Target, a SnoaL-like domain-containing protein from Hyphomicrobiales: MTFATPSPIKPTAHDLTERCRQTAADLVAAFAAQDIETIMSLFADDATYCDVQGAGQRGDEYHGKDAIRAAFLAGFDALGEHTYEAVAVAAEGTTAFASWVLIHGRADDPSAPRFDGADHFEMDENARVVLKKGWLKGLSAVLPEAA

Starting antibody Fv, numbered sequentially along each chain: VH: DVQLQESGPSLVKPSQTLSLTCSVTGDSITRRPWSWIRKFPGNRLEYMGYVLYSGLTNYNPSLKSRISITRDTSKNQYYLDLNSVTTEDTATYYCANKNLDYWGQGTLVTVSA VL: DIVLTQSPATLSVTPGNSVSLSCRASQSVWSFFHWYQQKSHESPRLLIKYADSLESGIPSRFRGRGRGTRFRLSINSVETEDFGMYFCQQDKGGRFTFGGGTKLEIK

Predicted starting complex, target first:
């Protein structure tokens, strides 16, 4: 049996993990500012967004950038004044997680309601989001009416 | 403490590229978004653009065809290139983090023949 | 683009008196709105973030208020160190803009 010489250093896999972590960090920052153009630039064309609302196992699902954009804008309208603070961002390969706090109201108001949340991201080899699936504590308190 | 320092030429000729460096100490440039701002004679401030954690950039549309913001993580520096300058680009240029709570000292760049 | 309009352009005051500066946004920025001071030959300094939160190290004579499209900065009992330029800034939606500035000068 001949032994193949092992490949030298494999920096692309480590680099991709770090790029995916950075994409997740960018997304939290862009959502905190409701920066829809930056948000959508980080999604793949055929991505899926799984909302915190909806009856399905993953909530309501939105497929493709047009539907996802419309869903994000509707969510901003439904929440009213809000922002997010990132708590932790981590990645392994093309899977990333972010935990954050939703501040429902003025960012500097210590009495504004705060709710823990998280997102699971799957990304492609270009570190663009192909799946965003979220969780949110206190959903009925921040989105009391879902039509 | 995060500290920022601009460096580059103080005089640039029209039609040339204005190139500035921001040196950052006290934090890695990949752990924050970073920006460039300028102040014109007459005290008007303009937010020029920023670079995010991933290197993704967002530019003021009035500059979009002329501006480039890049990073060199090994030197912990980020850069402004502004192409095709005119005398109207004469300003004091500042580097800052994206949220504008850390600013460099500013550097005056004059565009003159 | 969200246009911020500051008024007045210049405000003359005798030290010890109080003043108020205005900034209006062309559309709502909620409370994503900040105030900066810039003295001669210095970099801008953040005074107030999110319309009314005083930054650490800023004297309590500074107070901000407002939400949406109308914002004010008040300075109670102006001191000689307060003279200079004041700028409002908004950062809602990813495209940040500044007001045109108010010059606070000695009367």
């Amino acid at each position: 049996m001949t032994f193949a010489t092992p490949s030298p250093i494999k920096p692309t896999a480590h680099d991709l993990t770090e790029r995916c972590r950075q994409t997740a960090a960018d997304l939290v920052a862009a959502f905190a500012a409701q920066d829809i153009e930056t948000i959508m630039s980080l999604f793949a064309d055929d991505a899926t967004y799984c909302d915190v609302q909806g009856a399905g196992q993953r909530g309501d699902e939105y497929h493709g950038k047009d539907a996802i954009r419309a869903a994000f804008l509707a969510g901003f309208d439904a929440l009213g004044e809000h922002t997010y603070e990132a708590v932790a961002v981590a990645a392994e390969g093309t899977t990333a997680f972010a935990s954050w706090v939703l501040i429902h109201g003025r960012a500097d108001d210590p009495s504004a309601p705060r709710f823990d949340g998280a997102d699971h991201f799957e990304m492609d080899e270009n570190a663009r989001v192909v799946l965003k699936k979220g969780w949110l504590k206190g959903l009925s308190a921040v989105l009391p009416e879902a039509a | 403490d995060v500290q920022l320092q601009e460096s580059g030429p103080s005089l640039v000729k029209p039609s040339q590229t204005l190139s500035l460096t921001c040196s950052v100490t006290g934090d890695s440039i990949t752990r924050r978004p970073w920006s460039w701002i300028r102040k014109f004679p007459g005290n008007r401030l303009e937010y020029m653009g920023y670079v995010l954690y991933s290197g993704l950039t967002n530019y003021n549309p009035s500059l979009k065809s002329r501006i480039s913001i890049t990073r060199d993580t090994s030197k912990n520096q980020y850069y402004l290139d502004l192409n095709s300058v005119t005398t109207e680009d004469t300003a004091t240029y500042y580097c800052a983090n994206k949220n504008l709570d850390y600013w460099g000292q500013g550097t005056l760049v004059t565009v003159s023949a | 683009d969200i246009v911020l309009t500051q008024s007045p352009a210049t405000l003359s005051v005798t030290p010890g008196n109080s003043v108020s500066l205005s900034c209006r946004a062309s559309q709502s920025v909620w409370s994503f709105f900040h105030w900066y001071q810039q003295k001669s030959h210095e970099s801008p300094r953040l005074l107030i973030k999110y319309a009314d939160s005083l930054e650490s190290g800023i004297p309590s004579r500074f107070r901000g208020r407002g939400r949406g499209t109308r914002f004010r900065l008040s300075i109670n009992s102006v001191e000689t160190e307060d003279f200079g330029m004041y700028f409002c800034q908004q950062d809602k939606g990813g495209r940040f803009t500044f007001g045109g500035g108010t010059k606070l000068e000695i009367k």

The site spans the target's helical stretch from Gln22 to Ala33, the Gln34–Asp35 loop, Leu42, Gly80 to His82, and the Arg106–Asp108 loop. The heavy chain sits around Asp26 and Asp35, and the light chain reaches from Ala33 to Asp108. All structures and binding effects here are computed predictions, not measurements. The starting design is the first baseline.

Light-chain W30V with A51E is computed to be strongly unfavorable. Trp30 lies against the target's Gln34, Gly80, Glu81 and His82, while Ala51 grazes Arg106. The mutant has no reliable pose, so neither mutation can be singled out.

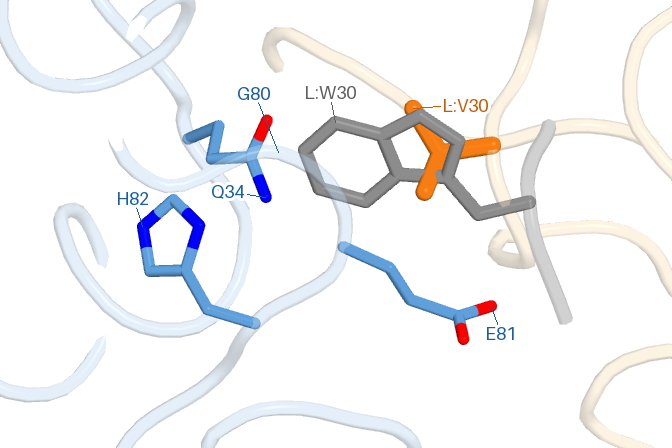
Light-chain W30V near target Gln34, Glu81 and His82, with old side chains gray, new ones orange and target residues blue in all close-ups. In every panel, a dashed line is a polar contact in that particular model; the text follows the consensus of the predictions, so the two can differ.

Heavy-chain S54Y with light-chain F32M greatly reduces predicted binding. Ser54 hydrogen-bonds to target Asp26, and Phe32 rests on Ala33 and Gln34. Tyrosine may be too large for the serine's place, but the model cannot settle on a pose that would show this.

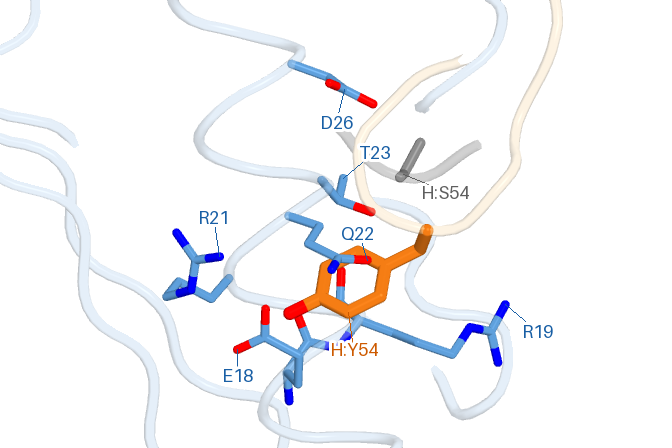
Heavy-chain S54Y, laid onto the baseline pose, near target Gln22, Thr23 and Asp26.

Light-chain Y50N with G93R is also computed to be strongly unfavorable. In the baseline, Tyr50 lies along the target's Arg106–Asp108 loop, and Gly93 makes a backbone hydrogen bond with Ala33. The mutant's placement is too uncertain to reveal which change matters.

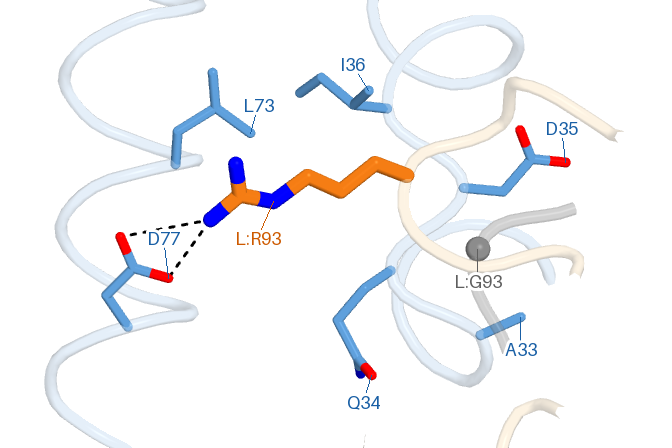
Light-chain G93R near target Ala33, Gln34 and Asp35.

For heavy-chain Y53L with light-chain W30S, predicted binding is reduced. Leu53 keeps the backbone bond to target Asp26 but trades Ala25 for Gln22, and Ser30 makes no lasting contact. The pose shifts: the heavy chain gains contact with Thr38, while the light chain loses backbone bonds to Glu81 and Arg106.

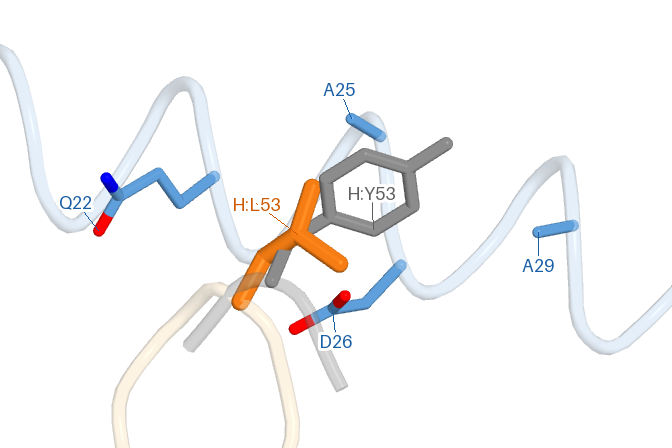
Heavy-chain Y53L near target Gln22, Ala25 and Asp26.

Light-chain F32R with G93N is computed to be favorable, and the pair enters the baseline. Where Phe32 only rested on target Ala33 and Gln34, Arg32 hydrogen-bonds to Gln34 and the backbones of Ala32 and His82. Its long, donor-rich side chain plausibly suits these carbonyls, outweighing some lost packing nearby. Asn93 keeps the backbone bond to Ala33, and its own contribution is unresolved.

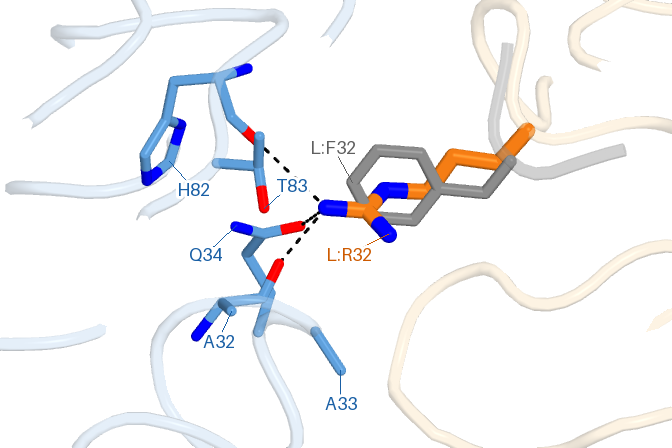
Light-chain F32R near target Ala32, Gln34 and His82.

Heavy-chain N58D reduces predicted binding. Asn58 hydrogen-bonds to target Asp35 and Thr38. Aspartate keeps the Thr38 bond but replaces the amide donor with a negative charge beside Asp35, a likely source of repulsion.

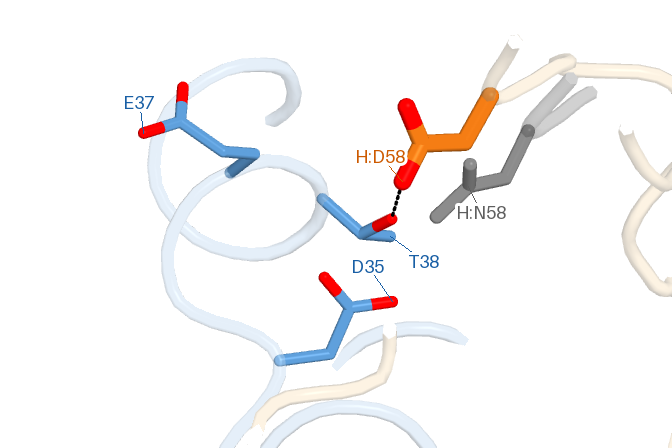
Heavy-chain N58D near target Asp35, Glu37 and Thr38.

Light-chain W30S with S53T is computed to be unfavorable. Thr53 preserves the hydrogen bonds to target Arg106 and Asp108. Ser30 only brushes Glu81, giving up the tryptophan's broad contact, and light-chain Arg32 loses its bond to Gln34. The visible losses cluster around position 30, though the mutations are not separated.

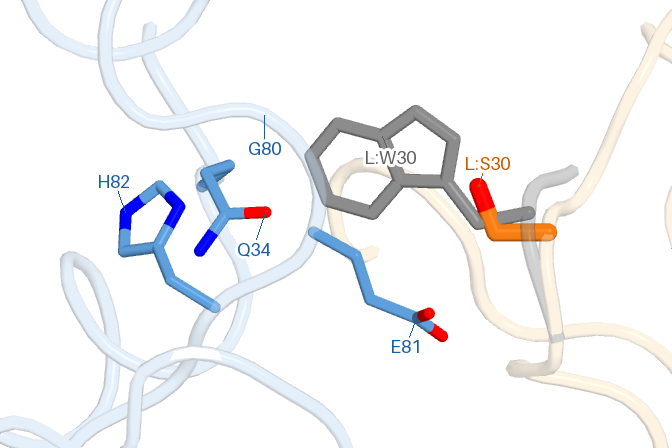
Light-chain W30S near target Gln34, Gly80 and Glu81.

With heavy-chain R31D and L56V, predicted binding is improved, and both are carried forward. Position 31 has no persistent target contact before or after. Val56 touches target Asp26 in this model, where Leu56 touched Leu42. These contacts do not clearly explain the gain.

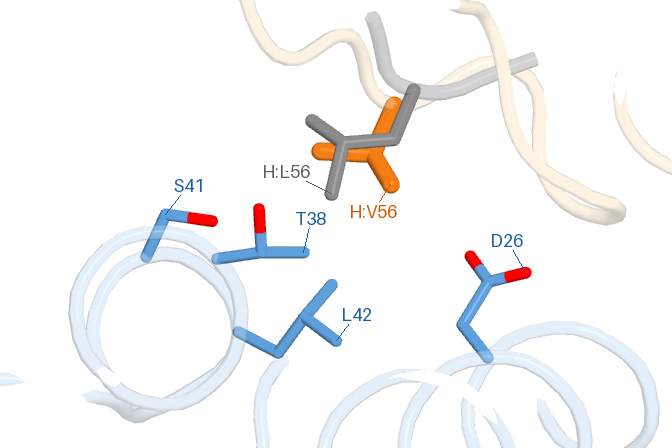
Heavy-chain L56V near target Asp26 and Leu42.

Heavy-chain P33L is computed to be favorable and joins the baseline. Pro33 makes no stable contact, whereas Leu33 just reaches target Ala29, and heavy-chain Leu52 now also meets Thr38. With so little direct contact, the benefit may come from how the neighboring loops settle.

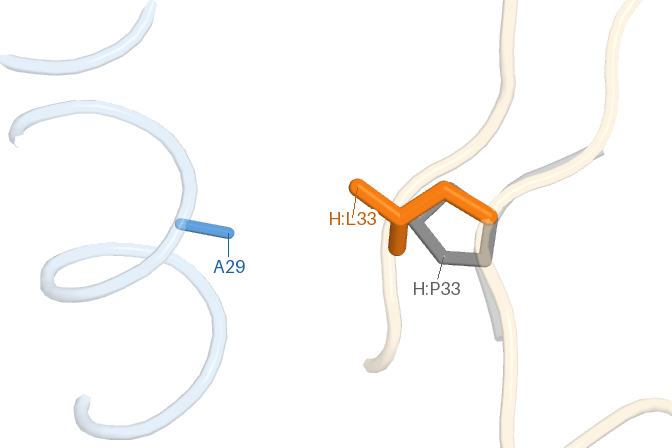
Heavy-chain P33L near target Ala29.

Light-chain G94R sharply reduces predicted binding. Gly94 makes a backbone hydrogen bond with target Ala33. Arg94 loses it and forms a salt bridge with Asp35, but the pose shifts and heavy-chain Tyr53 loses its packing on Ala25 and backbone bond to Asp26. The charge pair apparently cannot repay the cost of fitting a large side chain here.

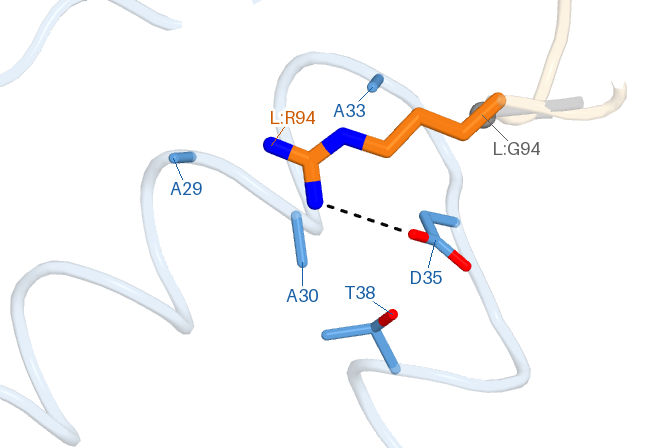
Light-chain G94R near target Ala33 and Asp35.

Heavy-chain L33P with light-chain N93G, restoring two starting residues, is computed to be unfavorable. The heavy chain loses its touch on target Ala29 and the Leu52 contact with Thr38. Light-chain Gly93 still bonds to Ala33, but Gly94 no longer does. This agrees with the earlier benefit of Leu33 and leaves the value of Asn93 open.

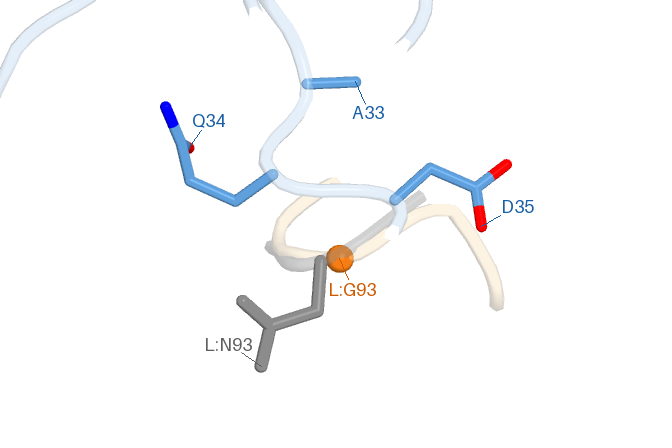
Light-chain N93G near target Ala33, Gln34 and Asp35.

For heavy-chain L52K, predicted binding is greatly reduced. Leu52 fits against target Asp26 and Thr38, and the lysine mutant yields no dependable pose. Despite the nearby aspartates, this position may be too enclosed for a charged group.

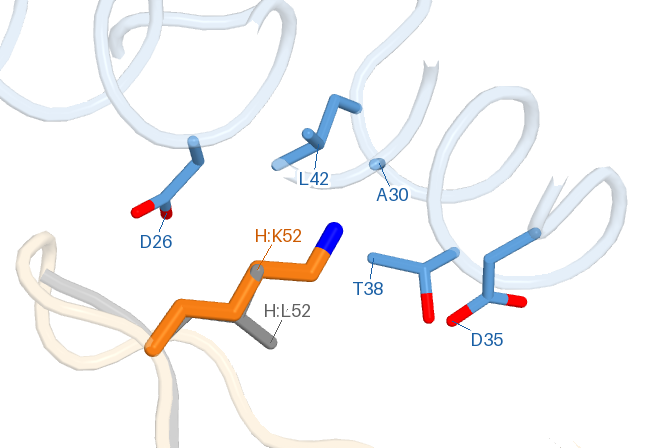
Heavy-chain L52K, laid onto the baseline pose, near target Asp26, Asp35 and Thr38.

Heavy-chain L52F with S54L is computed to be unfavorable. Phe52 extends its packing to target Ala29 and Ala30, and Leu54 reaches Arg19. However, position 54 loses its side-chain bond to Asp26, heavy-chain Asn58 its bond to Thr38, and light-chain Ser53 its bond to Arg106. The added nonpolar contact seems not to replace them.

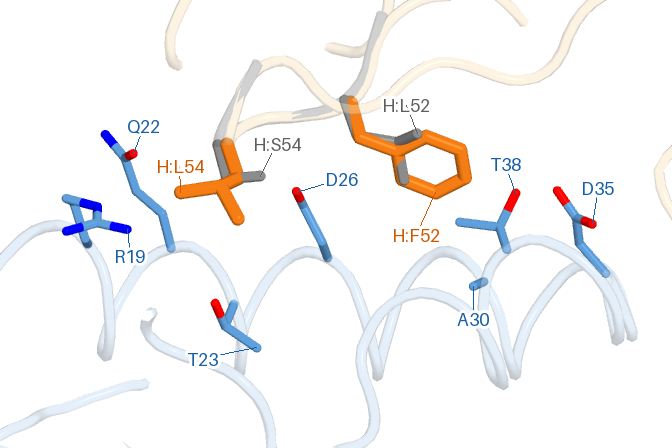
Heavy-chain L52F and S54L near target Arg19, Asp26, Ala30 and Thr38.

Light-chain W30E leaves predicted binding essentially unchanged, and the baseline keeps Trp30. Glu30 contacts target Glu81 despite their like charges, but no longer covers Gln34 or Gly80. Light-chain Arg32 loses its Gln34 bond and gains packing on Ala33. The indole and that bond thus look dispensable here, which cautions against blaming their loss for the earlier paired results.

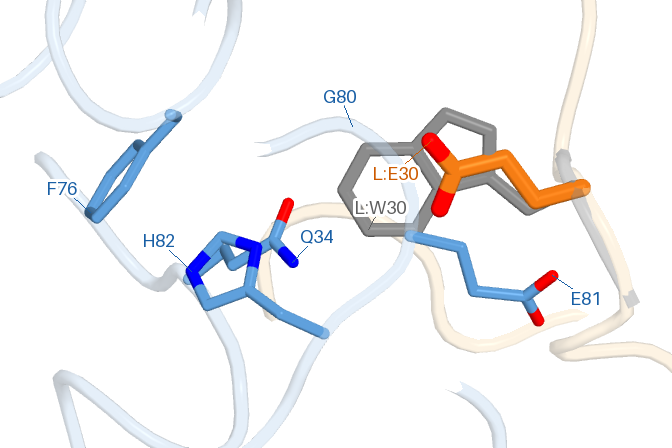
Light-chain W30E near target Gln34, Gly80 and Glu81.

Heavy-chain L52E with light-chain Y50F is computed to be strongly unfavorable. Glu52 hydrogen-bonds to target Thr38 but brings a negative charge close to Asp26 and Asp35. Phe50 only skims Arg106, losing the tyrosine's backbone bond and packing. Heavy-chain Lys98 gains a salt bridge with Asp35, while Asn58 loses its bond there. Charge repulsion and the loosened light-chain contact could both contribute.

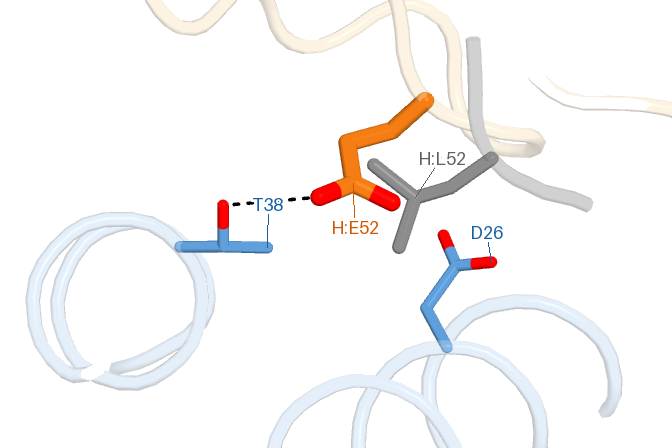
Heavy-chain L52E near target Asp26 and Thr38.

With light-chain R32H and K92D, predicted binding is reduced. Position 92 barely reaches target Ala33 either way. The shorter His32 makes none of the arginine's hydrogen bonds to Ala32, His82 and Gln34, which is the likelier cause, although the charge reversal at 92 may also matter.

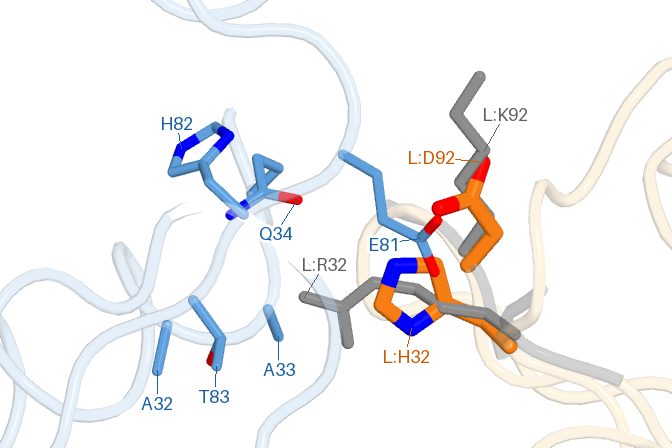
Light-chain R32H and K92D near target Ala32, Ala33, Gln34 and His82.

The best design carries heavy-chain R31D, P33L and L56V with light-chain F32R and G93N. Its predicted binding is greatly improved over the start, and its interface is modelled with confidence, with heavy-chain Val56 against target Leu42.

Final sequence: VH: DVQLQESGPSLVKPSQTLSLTCSVTGDSITDRLWSWIRKFPGNRLEYMGYVLYSGVTNYNPSLKSRISITRDTSKNQYYLDLNSVTTEDTATYYCANKNLDYWGQGTLVTVSA VL: DIVLTQSPATLSVTPGNSVSLSCRASQSVWSRFHWYQQKSHESPRLLIKYADSLESGIPSRFRGRGRGTRFRLSINSVETEDFGMYFCQQDKNGRFTFGGGTKLEIK

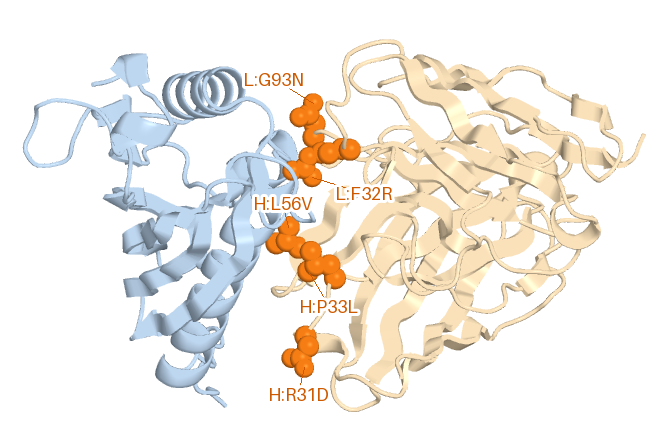
The final complex, with the target pale blue, the binder pale orange and side chains that differ from the start as orange spheres.

On the heavy chain, the predictions favor leucine at 33 and a medium-sized nonpolar residue at 52, against target Asp26 and Thr38. They also favor neutral hydrogen-bond donors facing the aspartates: Ser54 at Asp26, and Tyr50 and Asn58 at Asp35, with Tyr53 lying against the helix.

On the light chain, they favor a long donor such as Arg32 reaching the backbones of target Ala32 and His82, and close backbone contact with Ala33 through position 93 and Gly94. Ser31 and Arg67 hold Glu81, while Tyr50, Asp52 and Ser53 hold the Arg106–Asp108 loop, though none of these is tested alone. Position 30 accepts tryptophan or glutamate.

The predictions disfavor charge at heavy-chain 52, an acid at heavy-chain 58 and a bulky arginine at light-chain 94. They also suggest avoiding a new salt bridge or extra packing that comes at the cost of the existing hydrogen bonds.